# Tuning a minibinder against flavin reductase, swap by swap

The target was a flavin reductase (NADH) from Hyphomicrobiales: MADARDLFRLGMRRVSGTVTVVTTTGPDGERRGVTATAFCSLSADPPSVLACINRETWVGQLAPVSGNFCINVLSADQQDVAEVFAGRAGLAAGERFGVGRWHQGASGAPVLEGALVSFDCRLDKAVDHATHVILIGAVIETVTEEDPGDALIYADGHFTRPAAPLPMAASA

The starting design was a 78-residue minibinder: GKSKDDYVGENEEDHLELLELLKKFVIASTKKYLDAEENGTEKERKEEKKFYLERMEYAKKYLAFGIERLKKYLKENN

Structure prediction before any mutation:
């Protein structure tokens, strides 16, 4: 019999996730970031989002104390950024910001140029659960590009982009 | 793969770096709070005091998490 953890992992592989890099700052402006797919909208009034971050990451440890973070939602052309911030290039935490172009957001957190959208946040609450922390952010600035391209998607162990739009129901 | 290199707590150097960063945050946050007490408006003082107290609770919690991870590491490698 497959154990419950294995079934959970297999099930999660079927779930498509928007790829983000969640960023924060250290006390002297040190930049930290981690690739995450556990992001969602929380409220429009006030504008709020959340991300679930492994508590053992630099971001998971620092964002609750720094009080800022940015959720950078990646475009399909930014897979290299996603891989670097997932630790796949062997770069030290601060060196990772040499991939992509970044500016300091209103919160102080790094904002990725060319992203699909960035939600720059003041931390509202950090909620610990099991291996993760839920970072709940009050969005102080939504940063968009005029022509952002397709979203970067992670599904079934692969990076991809959205498929063509589904046909309209009356196309028969 | 190397997807785990961004995690804190895989070695003693990471624990020390995290502790150093948390210490710096506590000091910087304390300075910001004291500056607001001396130079801020009444509204700014109230807001910075609340923010400071909340951030100190998180710093205490995450320092405790770091200590527990280090204790576990030392026990498992003893």
């Amino acid at each position: 019999m497959a154990d419950a953890r294995d079934l959970f992992r297999l099930g999660m592989r079927r779930v498509s996730g928007t790829v983000t890099v969640v960023t924060t700052t250290g006390p002297d402006g040190e930049r930290r970031g981690v690739t995450a797919t556990a992001f969602c909208s929380l409220s429009a009034d006030p504008p709020s989002v959340l991300a679930c971050i492994n508590r053992e990451t630099w971001v998971g440890q620092l964002a609750p104390v720094s009080g800022n973070f940015c959720i950078n939602v990646l475009s399909a052309d930014q897979q290299d950024v996603a891989e670097v911030f997932a630790g796949r290039a062997g770069l030290a935490a601060g060196e990772r910001f040499g991939v992509g172009r970044w500016h300091q957001g209103a919160s102080g957190a790094p904002v990725l140029e060319g992203a699909l959208v960035s939600f720059d946040c003041r931390l509202d609450k950090a909620v610990d659960h099991a291996t993760h922390v839920i970072l709940i952010g009050a969005v102080i600035e939504t940063v968009t590009e005029e022509d952002p391209g397709d979203a970067l998607i992670y599904a079934d162990g692969h990076f991809t982009r959205p498929a063509a739009p589904l046909p309209m129901a009356a196309s028969a | 793969g190397k997807s785990k290199d961004d995690y804190v707590g895989e070695n003693e150097e990471d624990h020390l770096e995290l502790l150093e960063l948390l210490k710096k945050f506590v000091i910087a946050s304390t300075k910001k709070y004291l500056d607001a007490e001396e130079n801020g408006t009444e509204k700014e003082r109230k807001e910075e005091k609340k923010f400071y107290l909340e951030r100190m609770e998180y710093a205490k919690k995450y320092l405790a998490f770091g200590i527990e991870r280090l204790k576990k590491y030392l026990k498992e490698n003893n």

The site centred on a largely nonpolar patch of target residues P27, W58, L62, P64 and V65, bordered by charged D28, R32, R55, R96 and D128. The binder covered it with an N-terminal loop and two helices.

All structures and binding effects here were computed, not measured, and may be mistaken. Each mutant was compared with the working design, the best sequence up to that point.

## 1. V8P

The V8P variant showed essentially unchanged predicted binding. In the binder's loop, V8 had touched target W58 and made a backbone hydrogen bond with target E56. Proline, which has no amide hydrogen, kept only the W58 contact, while binder F65 gained one with target Q61. The swap was not kept.

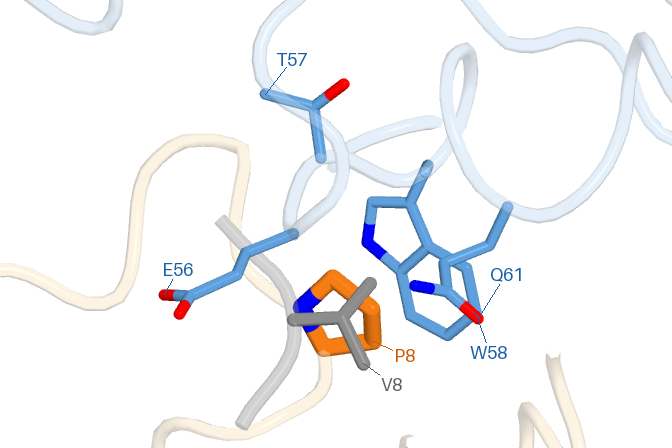
V8P beside target E56 and W58, with the old side chain gray, the new one orange and target residues blue. Each close-up shows one of several predicted models, with close polar atoms joined by dashes; the description keeps to bonds found in a majority of the models.

## 2. R55E + F65I

With R55E + F65I, the binder's engagement was predicted to be impaired. On helix 2, binder R55 had hydrogen-bonded to the backbone of target P64, and F65 had rested against target R55 and D128. Glutamate cannot donate that bond, but the mutant could not be placed reliably, leaving the cause uncertain.

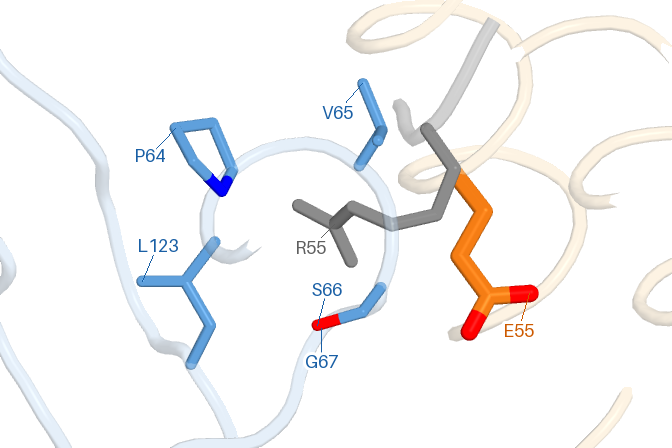
R55E with target P64, V65 and G67.

## 3. Y58M

Making Y58M left modelled binding about where it was. The helix 2 tyrosine had touched target P64, L123 and A126 and hydrogen-bonded to the A126 backbone. Methionine retained only P64, suggesting that the tyrosine's other contacts added little.

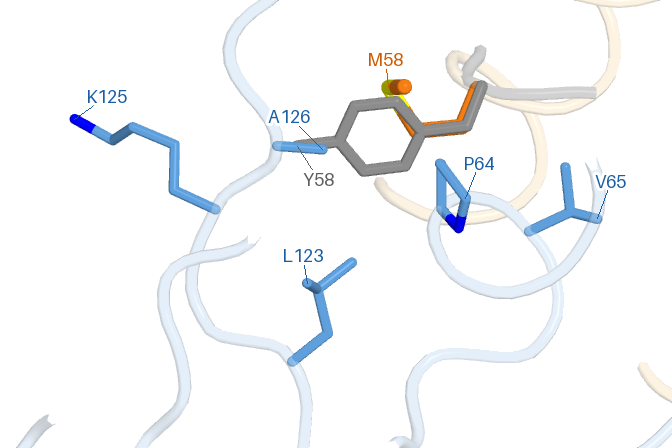
Y58M near target P64, L123 and A126.

## 4. E17D

The E17D variant was predicted to bind about as well. On helix 1, the shorter aspartate preserved the salt bridge to target R32 but no longer reached target W58. Charge may have mattered more here than length.

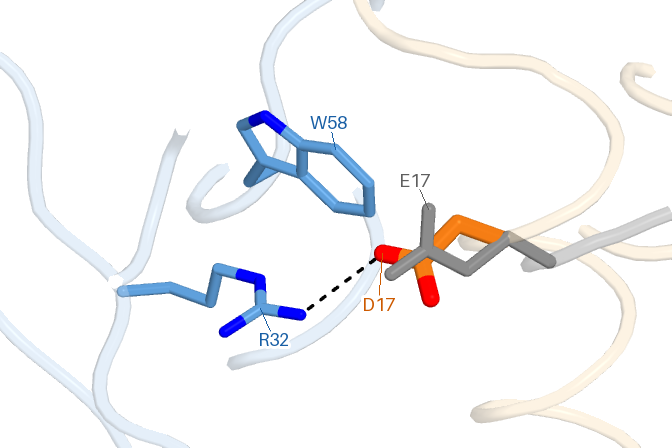
E17D with target R32 and W58.

## 5. F25M

F25M was a wash in the predictions. The helix 1 phenylalanine had lain against target G26, P27, L62, V65 and S66. Methionine kept all but G26, although binder L21 lost target P27 and binder K32 approached the like-charged target R122. A flexible nonpolar chain apparently could stand in for the ring.

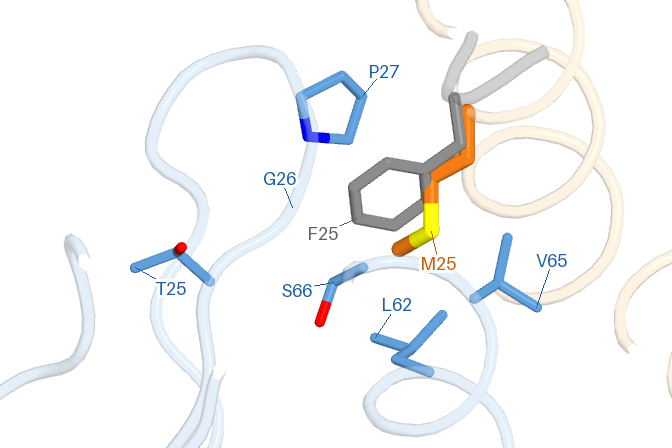
F25M among target P27, L62, V65 and S66.

## 6. K24F

The K24F variant showed poorer predicted binding. The helix 1 lysine had leaned on target P27 and formed a salt bridge with target D28. Phenylalanine cannot pair with that acid, a plausible cost, though no dependable model of the complex emerged to show it.

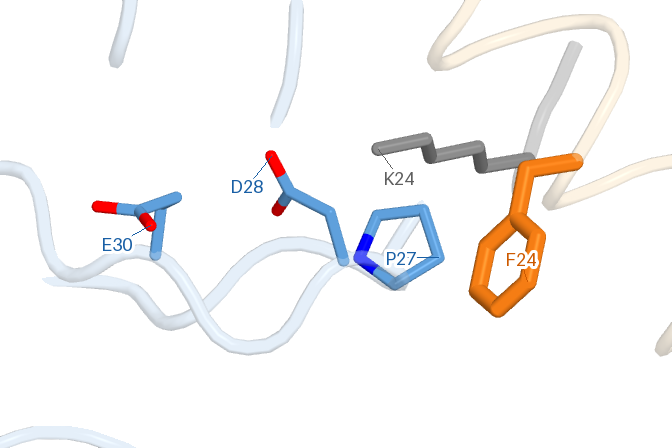
K24F beside target P27, D28 and E30.

## 7. D6G

Once the binder took on D6G, its computed engagement was enhanced. This loop position kept its backbone hydrogen bond with target W58 and lost its salt bridge to target R96, so the contacts did not explain the gain. Glycine may have allowed a more comfortable backbone shape. This mutant became the working design.

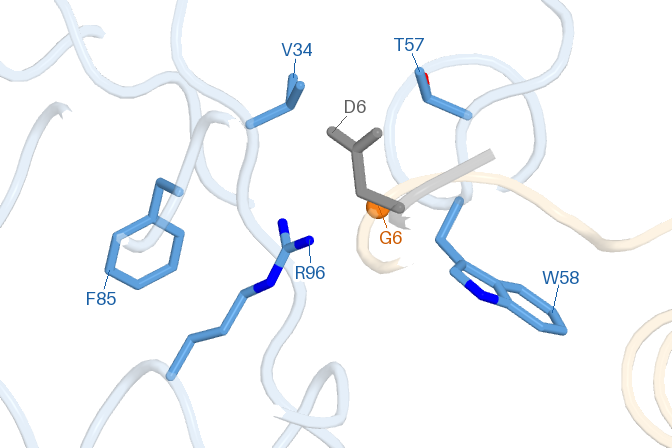
D6G near target T57, W58 and R96.

## 8. S29F

Making S29F improved predicted binding. The helix 1 serine had made no lasting contact, whereas phenylalanine reached target V65, as binder Y58 now did too. Covering more of this nonpolar side chain probably helped. S29F joined D6G in the working design.

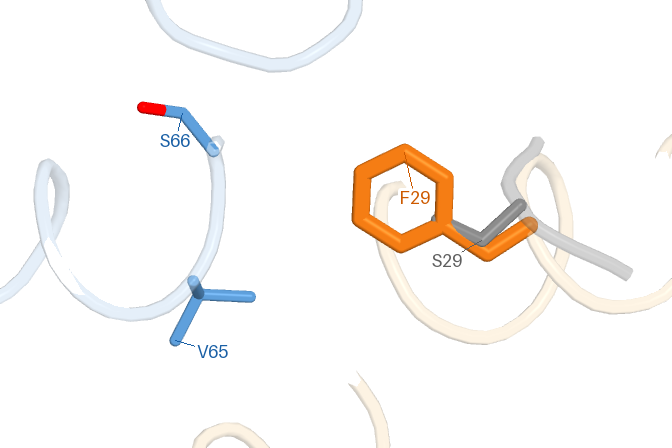
S29F with target V65 and S66.

## 9. L21Y

The L21Y variant was expected to bind about as well as the working design. On helix 1, leucine had touched target P27, E30 and L62. Tyrosine kept these and added contact with target W58 and a hydrogen bond to target R32. The extra contacts brought no clear benefit, and leucine stayed.

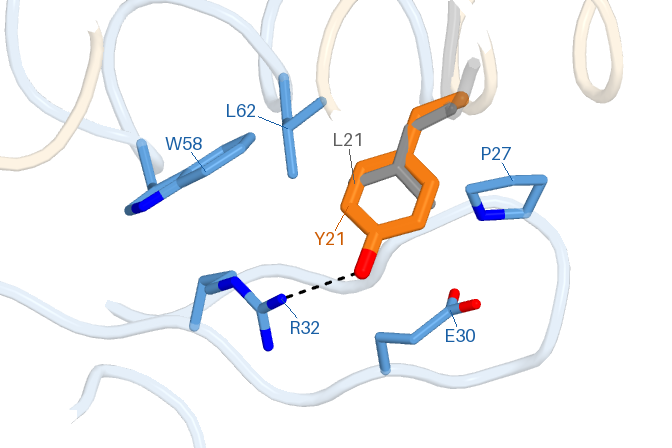
L21Y among target P27, E30, R32, W58 and L62.

## 10. K4W

K4W was likely a wash for modelled binding. The loop lysine had no consistent partner, and tryptophan only grazed target A86. A large ring presumably offered little without a surface to settle against.

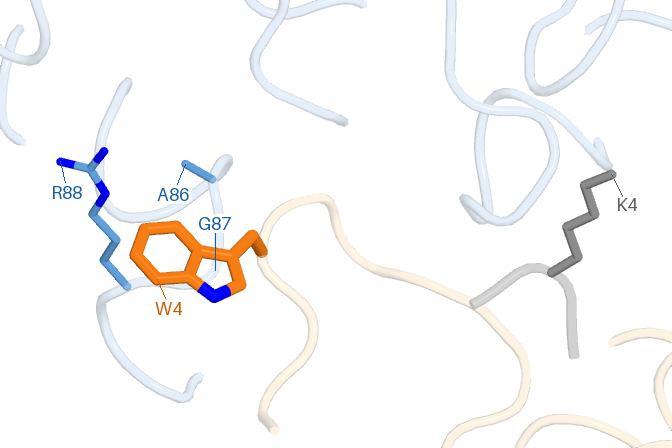
K4W near target A86, G87 and R88, with the old binder laid onto the new pose.

## 11. E17V + L21A

The E17V + L21A variant showed weaker computed binding. Valine still touched target W58 but forfeited the salt bridge to target R32. Alanine kept target P27 but fell short of E30 and L62. Either loss could have hurt, despite a new contact between binder R55 and target G67.

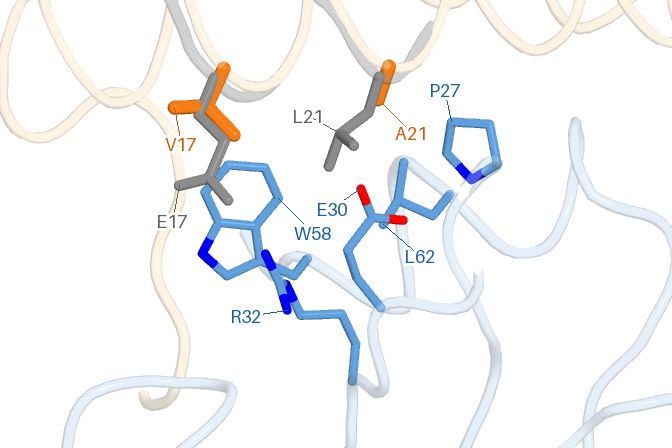
E17V + L21A with target P27, E30, R32, W58 and L62.

## 12. R55H + F65Y

When the binder took on R55H + F65Y, its predicted engagement suffered. Histidine kept the hydrogen bond to the target P64 backbone and added packing and a backbone bond at target V65. Tyrosine only brushed target R55 and Q61, whereas phenylalanine had sat against that arginine. These mixed changes did not single out a cause.

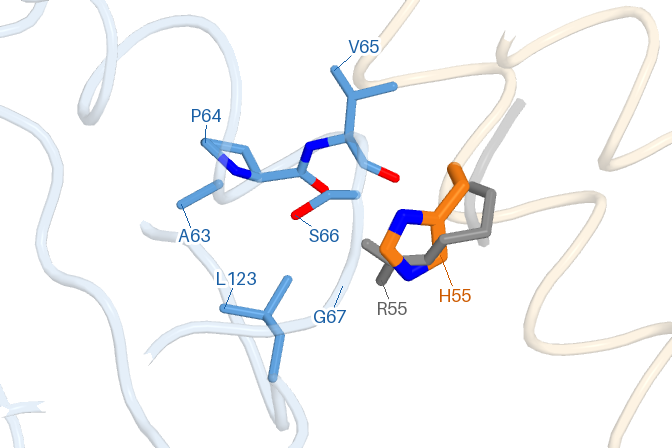
R55H beside target P64, V65 and G67.

## 13. S3E + F29T

Making S3E + F29T compromised modelled binding. In the loop, E3 gained a backbone hydrogen bond to target R96, where serine had no stable contact, and binder Y7 gained one to target W58. However, both T29 and binder Y58 lost touch with target V65. That reversal of mutant 8's packing was a plausible cause, though neither swap was tested alone.

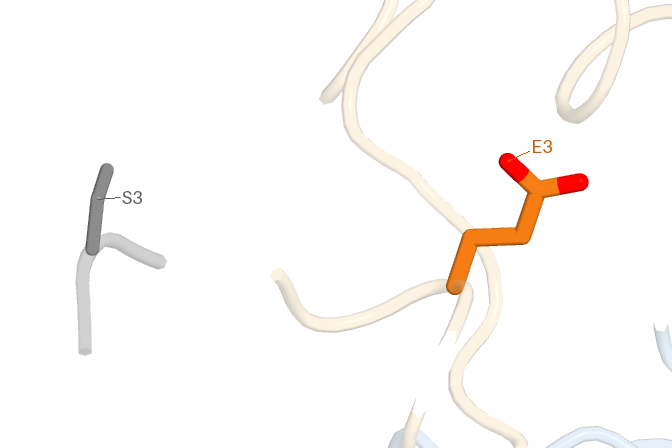
S3E with the old binder laid onto the new pose and no target residue close enough to draw.

## 14. V8P + F65E

The V8P + F65E variant was predicted to bind the target better. Proline gave up valine's backbone bond to target E56 and its contact with target W58, merely skimming E56. Glutamate replaced phenylalanine's packing on target R55 with a salt bridge, while binder Y62 lost contact with that arginine.

The new charge pair may have outweighed two like-charge approaches, binder E65 to target D128 and binder R69 to target R55. V8P alone had been neutral, but in an earlier background, so the credit could not be firmly divided. Both swaps entered the working design.

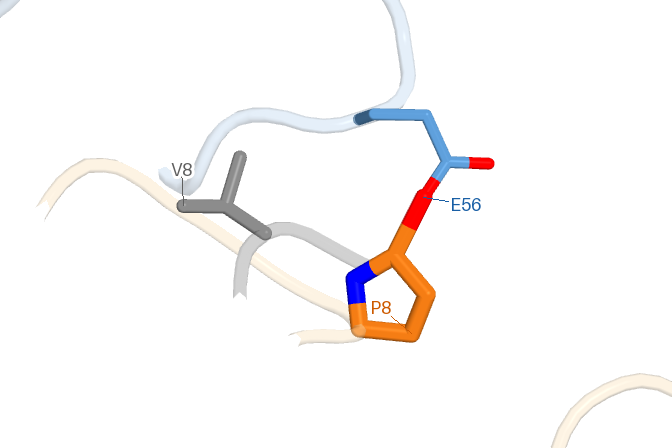
V8P near target E56, with the old binder laid onto the new pose.

## 15. P8T + L21I

P8T + L21I was a large predicted setback. Threonine, like proline, hardly met target E56. Isoleucine held target P27 and L62 but lost E30 and W58, while binder D5 gained contacts with target T57 and W58. Branching nearer the backbone may have fitted position 21 poorly, or the loop may have rearranged unfavorably.

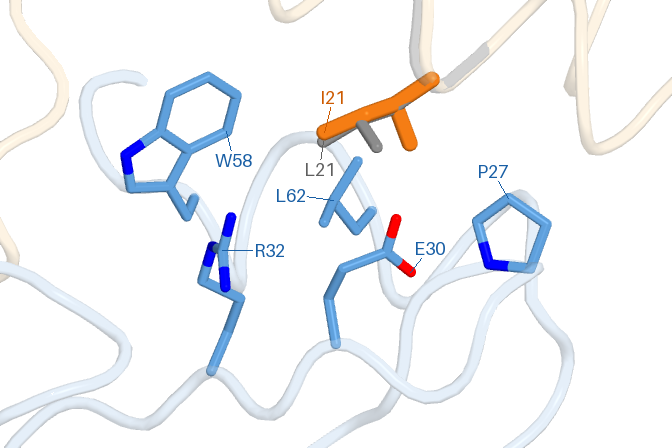
L21I among target P27, E30, W58 and L62.

## 16. F29H + A59I

The F29H + A59I variant showed poorer predicted binding. Histidine traded phenylalanine's packing on target V65 and S66 for a hydrogen bond to the V65 backbone. On helix 2, isoleucine pressed against target V65, which alanine had scarcely reached. Binder F51 gained target G67 and R122, while binder D14 lost target W58. Reduced nonpolar cover from position 29 would fit mutants 8 and 13, but A59I could also have contributed.

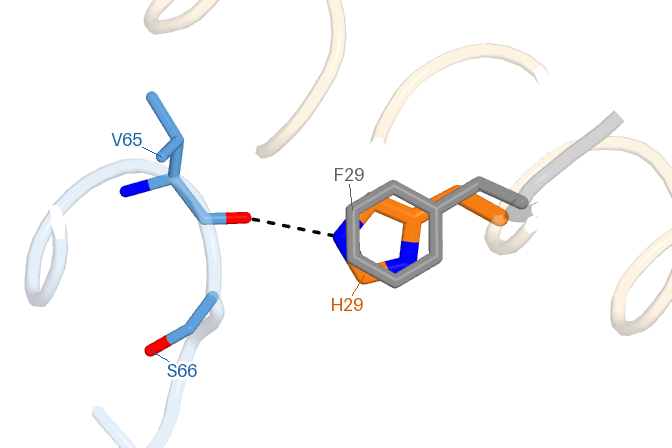
F29H with target V65 and S66.

## The final design and what the target wants

The best design was mutant 14, carrying D6G + V8P + S29F + F65E, and it was predicted to bind far better than the start, with a confidently modelled interface.

Its sequence was: GKSKDGYPGENEEDHLELLELLKKFVIAFTKKYLDAEENGTEKERKEEKKFYLERMEYAKKYLAEGIERLKKYLKENN

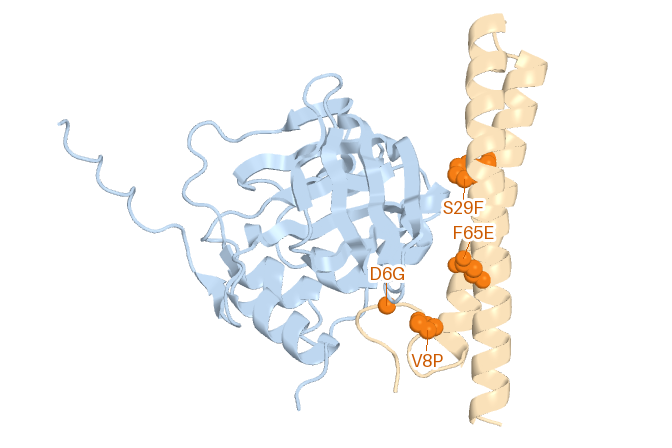
The final complex, with the target pale blue, the binder pale orange and side chains that differ from the start as orange spheres.

The predictions favored a binder that covered the target's nonpolar patch with L18, L21, L22, F25 and F29 from helix 1 and Y58 and Y62 from helix 2. Position 29 did best with phenylalanine against target V65. Positions 25 and 58 tolerated methionine, and position 21 tolerated tyrosine. In the loop, glycine was preferred at 6 and proline was acceptable at 8.

Around the rim, the predictions favored complementary charges: an acid at binder 17 for target R32, lysine at 24 for target D28, and glutamate at 65 for target R55. Binder K61, never varied, paired with target D128, and binder R55 bonded to the target P64 backbone.

They argued against removing those charge pairs and, more tentatively because the swaps came in pairs, against polar residues at 29, alanine or isoleucine at 21, and replacing binder R55. Extra contacts alone were no reliable sign of better predicted binding.